Comparing minibinder variants against a putative restriction endonuclease domain-containing protein

The target was a putative restriction endonuclease domain-containing protein from Verrucomicrobiota.

Target sequence: MSIWADICADKSLQDLPYKIETNRFDQIVMRPASAWHSDYQGEIGFTLKRLMPEGRILSEAAIQTSDGIKVADVAWISRDRFAPHRSGTSLPIAPEICVEVVSPGNHRFEMVDKPRLYFASGAEEVWMCDKEGRMEFFLRDSVDPVPHSRLCPDFPSRIEWE

Starting binder sequence: LDATIEQNPDGGLEIVFEDDDVDDEDDDDLRFILTPLRSFIVDGRLVRVYLVTSIYRGRVVREAELRHPVRVNR

Structure prediction before any mutation:
């Protein structure tokens, strides 16, 4: 927890074009960010704002988990859940919807553990977007992905960039 | 893909690639883990030393020490 505040204050780390997280061993975990990754983040956030205007859209939402700080690429959070924590550097409760834009050669352990961590921190849904824009929706009470979000059933199963 | 994080001459940080033979698409599989080793003060500025572990497609491909002078907000 204290290491996250130090990371947020560190201009050299924050100027790198990398996504930064921590783990329970106080290690800093970094992965490069690509333009295609940023493009999907923007499009998903825009689509969520259009379809679910009653809540707030967060980019790169830092979430407290049992395995350190994890950063959801995009999130939708209800106003009631967000208001008490608006001033913090991280959220002590996960947004209802947490979205990950996932690289093709992603680490299988991270793909399994991140949804579990978000759900344990209070998320209701975890979404995955691959490099081709294909969406998978995971509900808290389901082992397998479902074809549509329960919270946002009109959200498309594929994000187009053209 | 073999890469690490180094201090550039301007005091910032950059990714340094050892070999350009790898497909550009493979950069998405690259991660770095920074393990704090020690800290000290040099000329009133905090310096943190990390072990940088470079991981490509789930395998450790490099480990190197990084001396990182921290820029502190005022």
């Amino acid at each position: 927890m204290s290491i996250w505040a130090d990371i947020c204050a560190d201009k050299s780390l924050q100027d790198l074009p990398y996504k930064i997280e921590t783990n329970r061993f106080d290690q800093i975990v970094m992965r490069p960010a690509s333009a295609w990754h940023s493009d999907y983040q923007g499009e998903i956030g825009f689509t969520l704002k259009r379809l679910m205007p009653e809540g707030r859209i967060l980019s790169e939402a830092a979430i407290q988990t049992s395995d350190g700080i994890k950063v959801a690429d995009v999130a939708w959070i209800s106003r009631d859940r967000f208001a008490p924590h608006r001033s913090g550097t991280s959220l002590p409760i996960a947004p209802e919807i947490c979205v990950e834009v996932v690289s093709p050669g992603n680490h299988r352990f991270e793909m399994v553990d991140k949804p579990r961590l978000y759900f344990a921190s209070g998320a209701e849904e975890v979404w995955m977007c691959d490099k081709e824009g294909r969406m998978e929706f995971f509900l808290r009470d389901s082992v397998d992905p479902v074809p549509h979000s329960r919270l946002c059933p009109d959200f498309p199963s594929r994000i187009e960039w053209e | 893909l073999d890469a690490t994080i180094e201090q550039n001459p301007d005091g910032g940080l950059e990714i340094v690639f050892e070999d350009d033979d790898v497909d550009d698409e493979d950069d998405d599989d690259l991660r770095f883990i920074l393990t704090p080793l020690r800290s000290f003060i040099v000329d009133g500025r905090l310096v943190r030393v990390y072990l940088v572990t470079s991981i490509y497609r789930g395998r450790v491909v490099r480990e190197a020490e990084l001396r990182h002078p921290v820029r502190v907000n005022r």

All structures and binding effects here were computed rather than measured, and only experiments could confirm them.

The first candidate carried Gly58→Gln in a binder loop, and its predicted effect was strongly negative. The glycine had only grazed the target's His107, yet with glutamine the binder could not be placed reliably on the target. The loop may have needed glycine's small size or backbone freedom, though the contacts could not settle this. The starting sequence remained the working design.

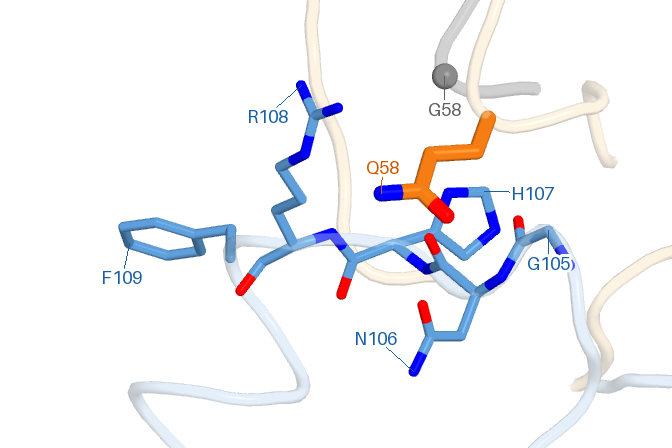
Gly58→Gln laid onto the earlier pose near target residues Gly105 to Phe109, with the old side chain gray, the new one orange and the target's residues blue. In every panel, a dashed line is a polar contact in that particular model; only those that persist from model to model count as bonds in the text.

Leu30→Met, in the binder's third strand, had a neutral predicted effect. Leucine brushed the target's Pro32, and methionine brushed both Pro32 and Tyr18. One loosely engaged hydrophobic side chain apparently served as well as another, so leucine stayed.

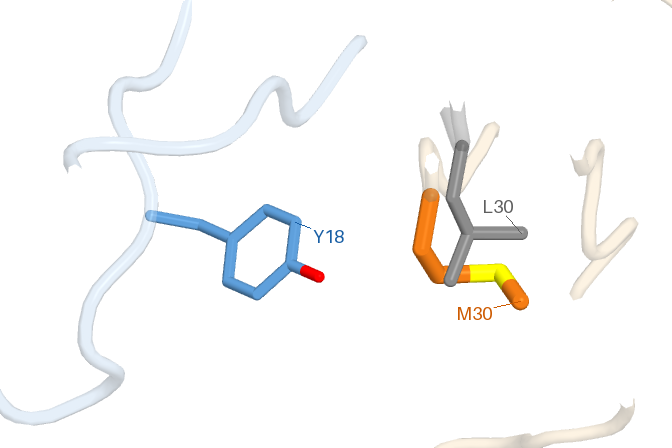
Leu30→Met beside the target's Tyr18.

For Arg31→Glu, in the same strand, the predicted effect was positive. The binder's arginine had made only glancing contact with the target's Val29, Met30, Arg31 and Glu110. Glutamate lay against the target's Arg31 and formed a salt bridge with it. The shorter side chain may have fitted better than a second bulky arginine, although this comparison could not separate fit from charge. Glu31 joined the working design.

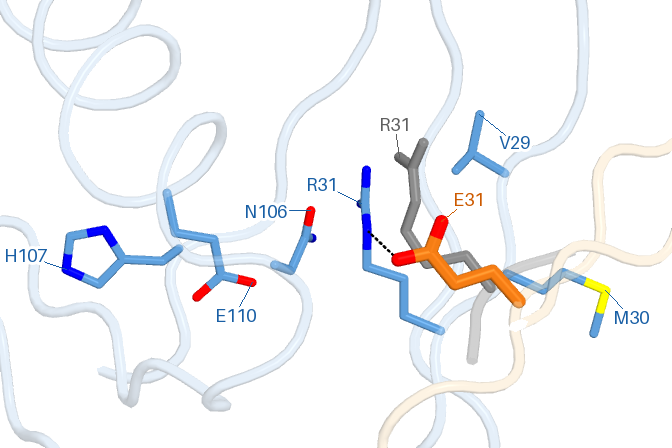
Arg31→Glu among the target's Val29, Met30, Arg31 and Glu110.

Pro36→His, further along that strand, came out neutral in the prediction. Proline had skimmed the target's Ile3 and Asp26, while histidine found no consistent partner. There seemed to be little to lose here, and the edit was not kept.

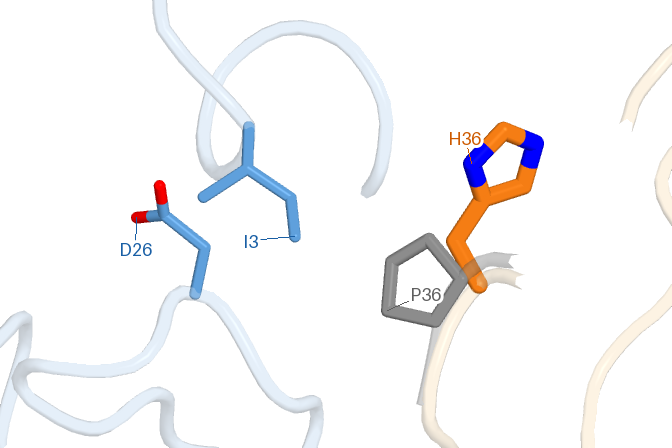
Pro36→His near the target's Ile3 and Asp26.

Leu13→Lys, in the binder's second strand, had a negative predicted effect. Leucine had rested against the target's Ser12, Leu13 and Leu16. Lysine hydrogen-bonded to the backbone of the target's Lys11 and lay along Asp15 and Leu16, while the binder's Ile5 lost contact with the target's Met30. The new hydrogen bond probably did not repay putting a charge in a largely hydrophobic patch. Leucine was retained.

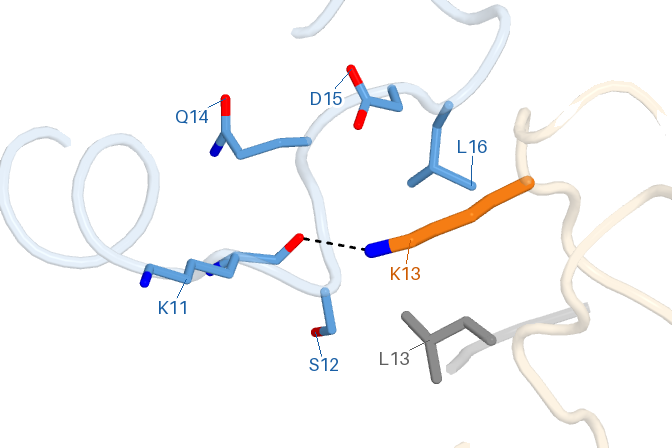
Leu13→Lys near the target's Lys11, Ser12, Asp15 and Leu16, with the old binder laid onto the new pose.

With Asp27→Tyr, in the binder's helix, the predicted effect was positive. Aspartate had hardly reached the target's Pro32, whereas tyrosine settled against it, as did the binder's Ile15 and Leu30. The binder's Leu13 also gained a backbone hydrogen bond to the target's Tyr18, though a couple of other contacts lapsed. Aromatic rings pair well with proline, which plausibly explained the gain. Tyr27 was carried forward.

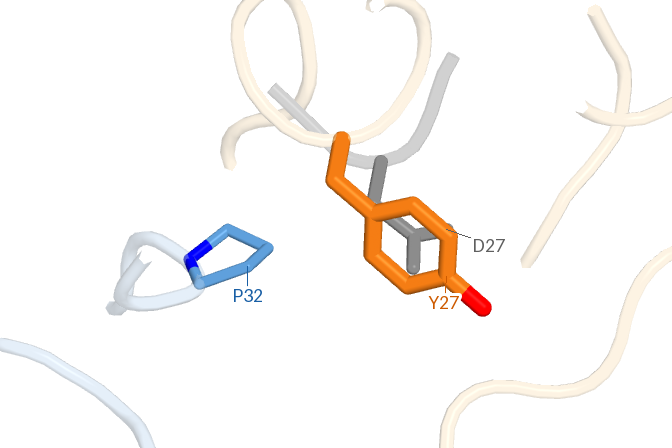
Asp27→Tyr beside the target's Pro32.

The predicted effect of Phe32→His, in the third strand, was negative. Both residues paired backbone to backbone with the target's Met30, but histidine traded contact with Pro32 for packing and a hydrogen bond with Tyr18. Nearby, the binder's Ile5 left the target's Met30, and the binder's Leu13 exchanged its partners Leu16 and Tyr18 for Ser12 and Asp15. The more polar ring seemed to unsettle the hydrophobic cluster, so phenylalanine stayed.

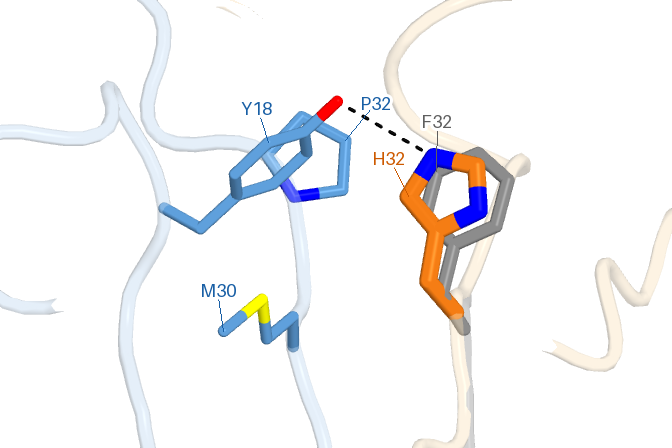
Phe32→His among the target's Tyr18, Met30 and Pro32.

Leu34→Gly, also in the third strand, gave a strongly negative predicted effect. The backbone hydrogen bond with the target's Ile28 survived, but the packing against Met30 vanished, and the binder's Arg71 lost its backbone bonds to the target's Asp10 and Lys11. Glycine removed a hydrophobic anchor and probably loosened the strand too. The edit was dropped.

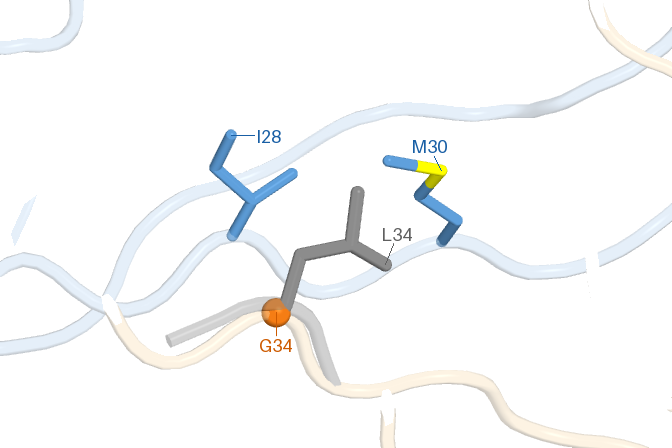
Leu34→Gly beside the target's Ile28 and Met30.

Asp29→Tyr, in the helix, produced a positive predicted effect. Aspartate had touched the target's Gly105 and hydrogen-bonded to its backbone. Tyrosine gave up that bond and covered both Pro104 and Gly105. A broad ring lying on a proline and a glycine was apparently worth more than the polar contact, and Tyr29 entered the working design.

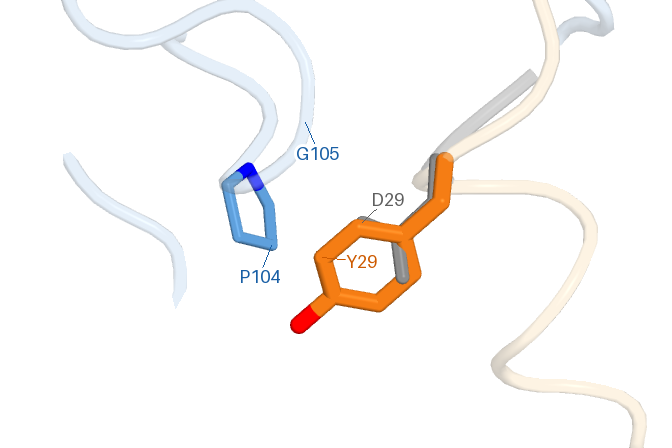
Asp29→Tyr beside the target's Pro104 and Gly105.

For Glu25→Pro, in the same helix, the predicted effect was negative. Glutamate had only brushed the target's Lys131, and proline made no lasting contact, so the contacts explained little. Proline has a constrained backbone and no amide hydrogen, and it may have distorted the helix. Glutamate was kept.

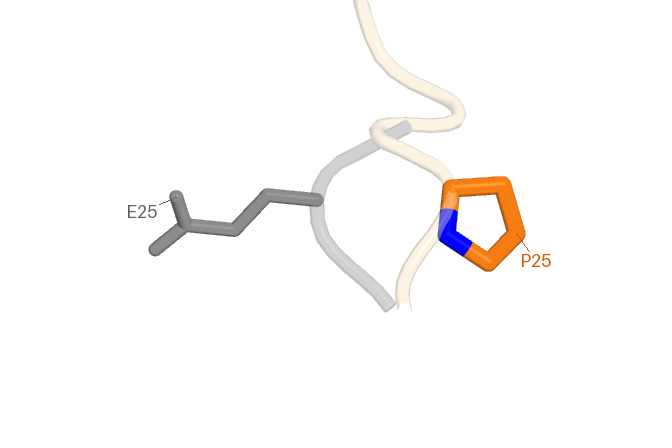
Glu25→Pro with the old binder laid onto the new pose and no target residue close enough to draw.

The candidate with Leu13→Tyr, in the second strand, showed a strongly negative predicted effect. In the working design, leucine nestled against the target's Leu16 and Met30 and made a backbone hydrogen bond to Tyr18. Tyrosine lost all three and rested on the target's Leu13, while the binder's Val70 and Arg71 lost contacts with the target's Asp10. Together with the lysine result, this suggested a site suited to a compact aliphatic side chain. Leucine stayed.

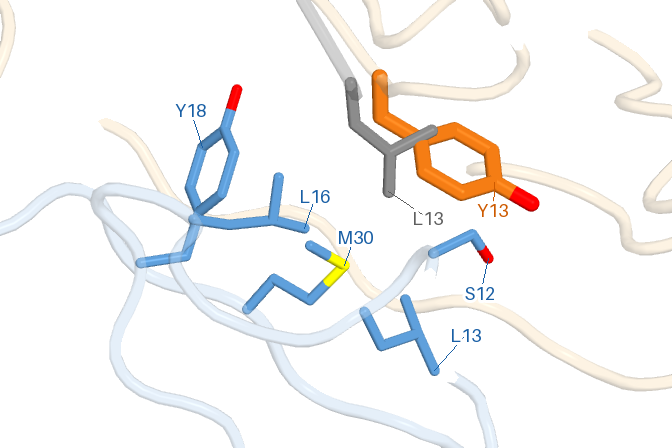
Leu13→Tyr among the target's Leu13, Leu16, Tyr18 and Met30.

Arg71→Asn, in the loop near the binder's C terminus, was neutral in its predicted effect. Packing moved from the target's Ser12 to Lys11, but the backbone hydrogen bonds to Asp10 and Lys11 held, which probably explained the tolerance. The working design was unchanged.

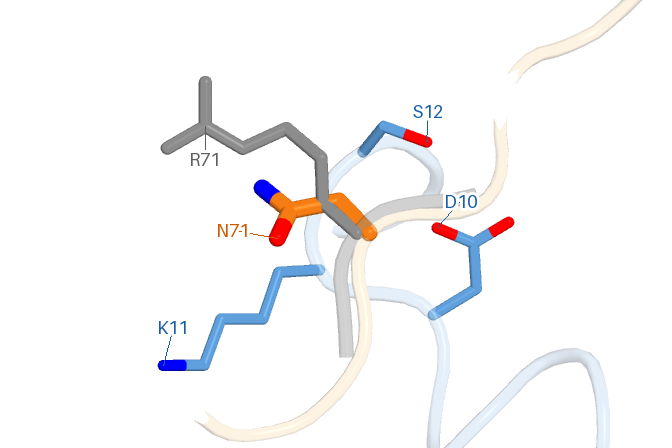
Arg71→Asn near the target's Asp10, Lys11 and Ser12.

Next door, Val72→Leu made no appreciable predicted difference. Both side chains merely skirted the target's Ala9 and Lys11, so the extra carbon found nothing new to cover. Valine remained.

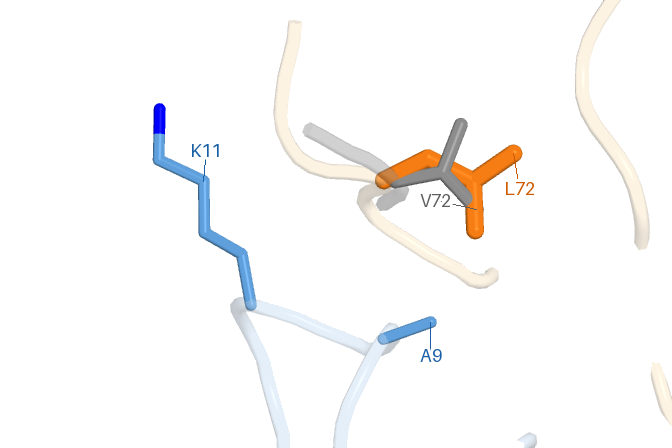
Val72→Leu near the target's Ala9 and Lys11.

With Arg71→Gln, the predicted effect was neutral. Like asparagine, glutamine preserved both backbone bonds and leaned on the target's Lys11 instead of Ser12. The binder's Asn73 lost contact with that lysine at no evident cost, and the edit was set aside.

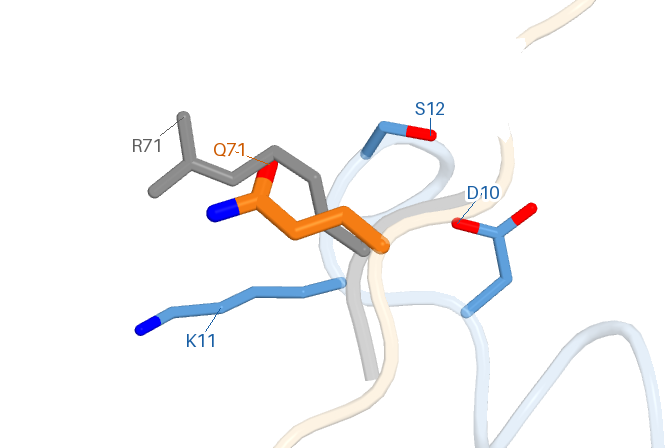
Arg71→Gln beside the target's Asp10, Lys11 and Ser12.

Asp28→Val, in the helix, had a negative predicted effect. Aspartate had hydrogen-bonded to the target's Ser34 and Trp36, formed a salt bridge with Lys131, sat against Trp36 and Pro104, and made backbone hydrogen bonds with Ser103 and Gly105. Valine lost this whole network and only grazed the target's Pro32. A nonpolar side chain presumably could not stand in for the carboxylate among these donors, so aspartate stayed.

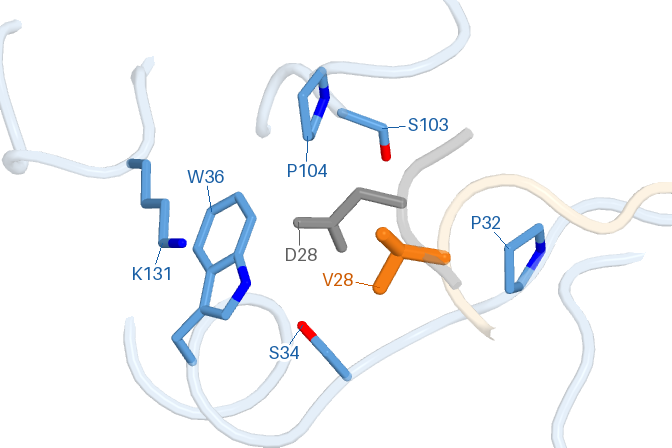
Asp28→Val among the target's Pro32, Ser34, Trp36, Ser103, Pro104 and Lys131.

The helix edit Glu25→Lys gave a neutral predicted effect. Either residue made only faint contact with the target's Lys131. Tolerance of a reversed charge supported the idea that proline's cost here came from its backbone. The working design kept glutamate.

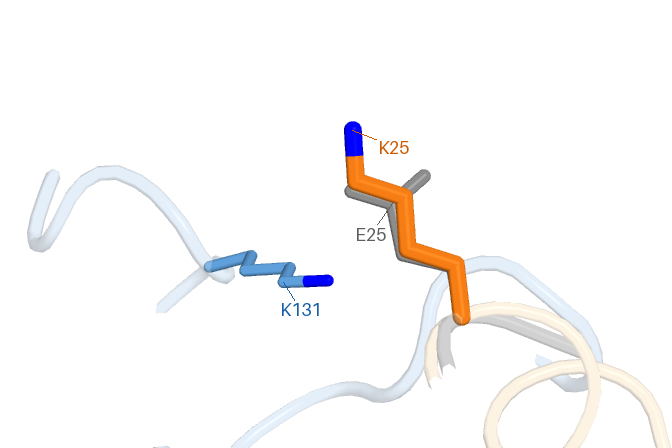
Glu25→Lys near the target's Lys131.

For Glu31→Lys, in the third strand, the predicted effect was negligible. Lysine lost the salt bridge with the target's Arg31 but, like glutamate, lay against that residue and Val29. The earlier gain at this position therefore seemed to owe more to packing, or to removing arginine, than to charge pairing. Glu31 was retained.

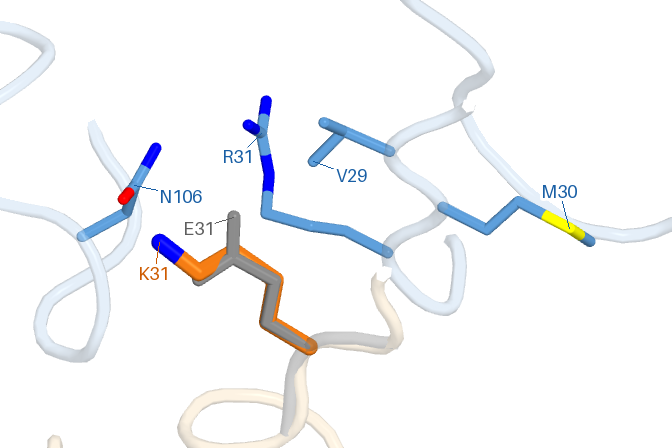
Glu31→Lys among the target's Val29, Met30, Arg31 and Asn106.

Arg71→Ala, in the C-terminal loop, had a neutral predicted effect. Even alanine kept the backbone bonds to the target's Asp10 and Lys11 and the contact with Ser12, suggesting that this position worked through its main chain. Arginine stayed.

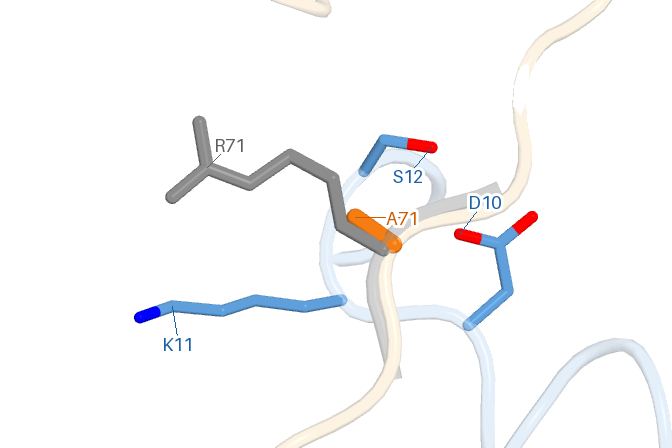
Arg71→Ala near the target's Asp10, Lys11 and Ser12.

The best design overall carried Asp27→Tyr + Asp29→Tyr + Arg31→Glu. Relative to the start, the combined predicted effect was strongly positive, and the interface was modelled with confidence.

Final binder sequence: LDATIEQNPDGGLEIVFEDDDVDDEDYDYLEFILTPLRSFIVDGRLVRVYLVTSIYRGRVVREAELRHPVRVNR

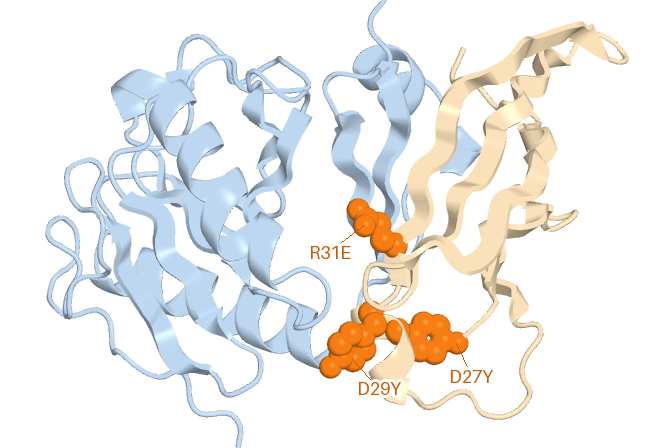
The whole final complex, with the target pale blue, the binder pale orange and the side chains that differ from the start as orange spheres.

The predictions favored a binder whose third strand paired with the target's Ile28 and Met30, backed by hydrophobic side chains: leucine at binder positions 13 and 34 and phenylalanine at 32. In the helix, they favored aspartate at 28 for the target's Ser34, Trp36 and Lys131, flanked by tyrosines at 27 and 29 covering the target's Pro32 and Pro104. Binder position 31 did better with glutamate than arginine, and about equally well with lysine. Position 71 supplied backbone bonds with every side chain tried. The binder's Thr35, Arg48 and His68 made polar contacts with the target's Gln27, Asp6 and Asp10, respectively, but were never varied. The predictions argued against lysine or tyrosine at binder position 13, proline at 25, valine at 28, histidine at 32, glycine at 34 and glutamine in place of the loop's Gly58.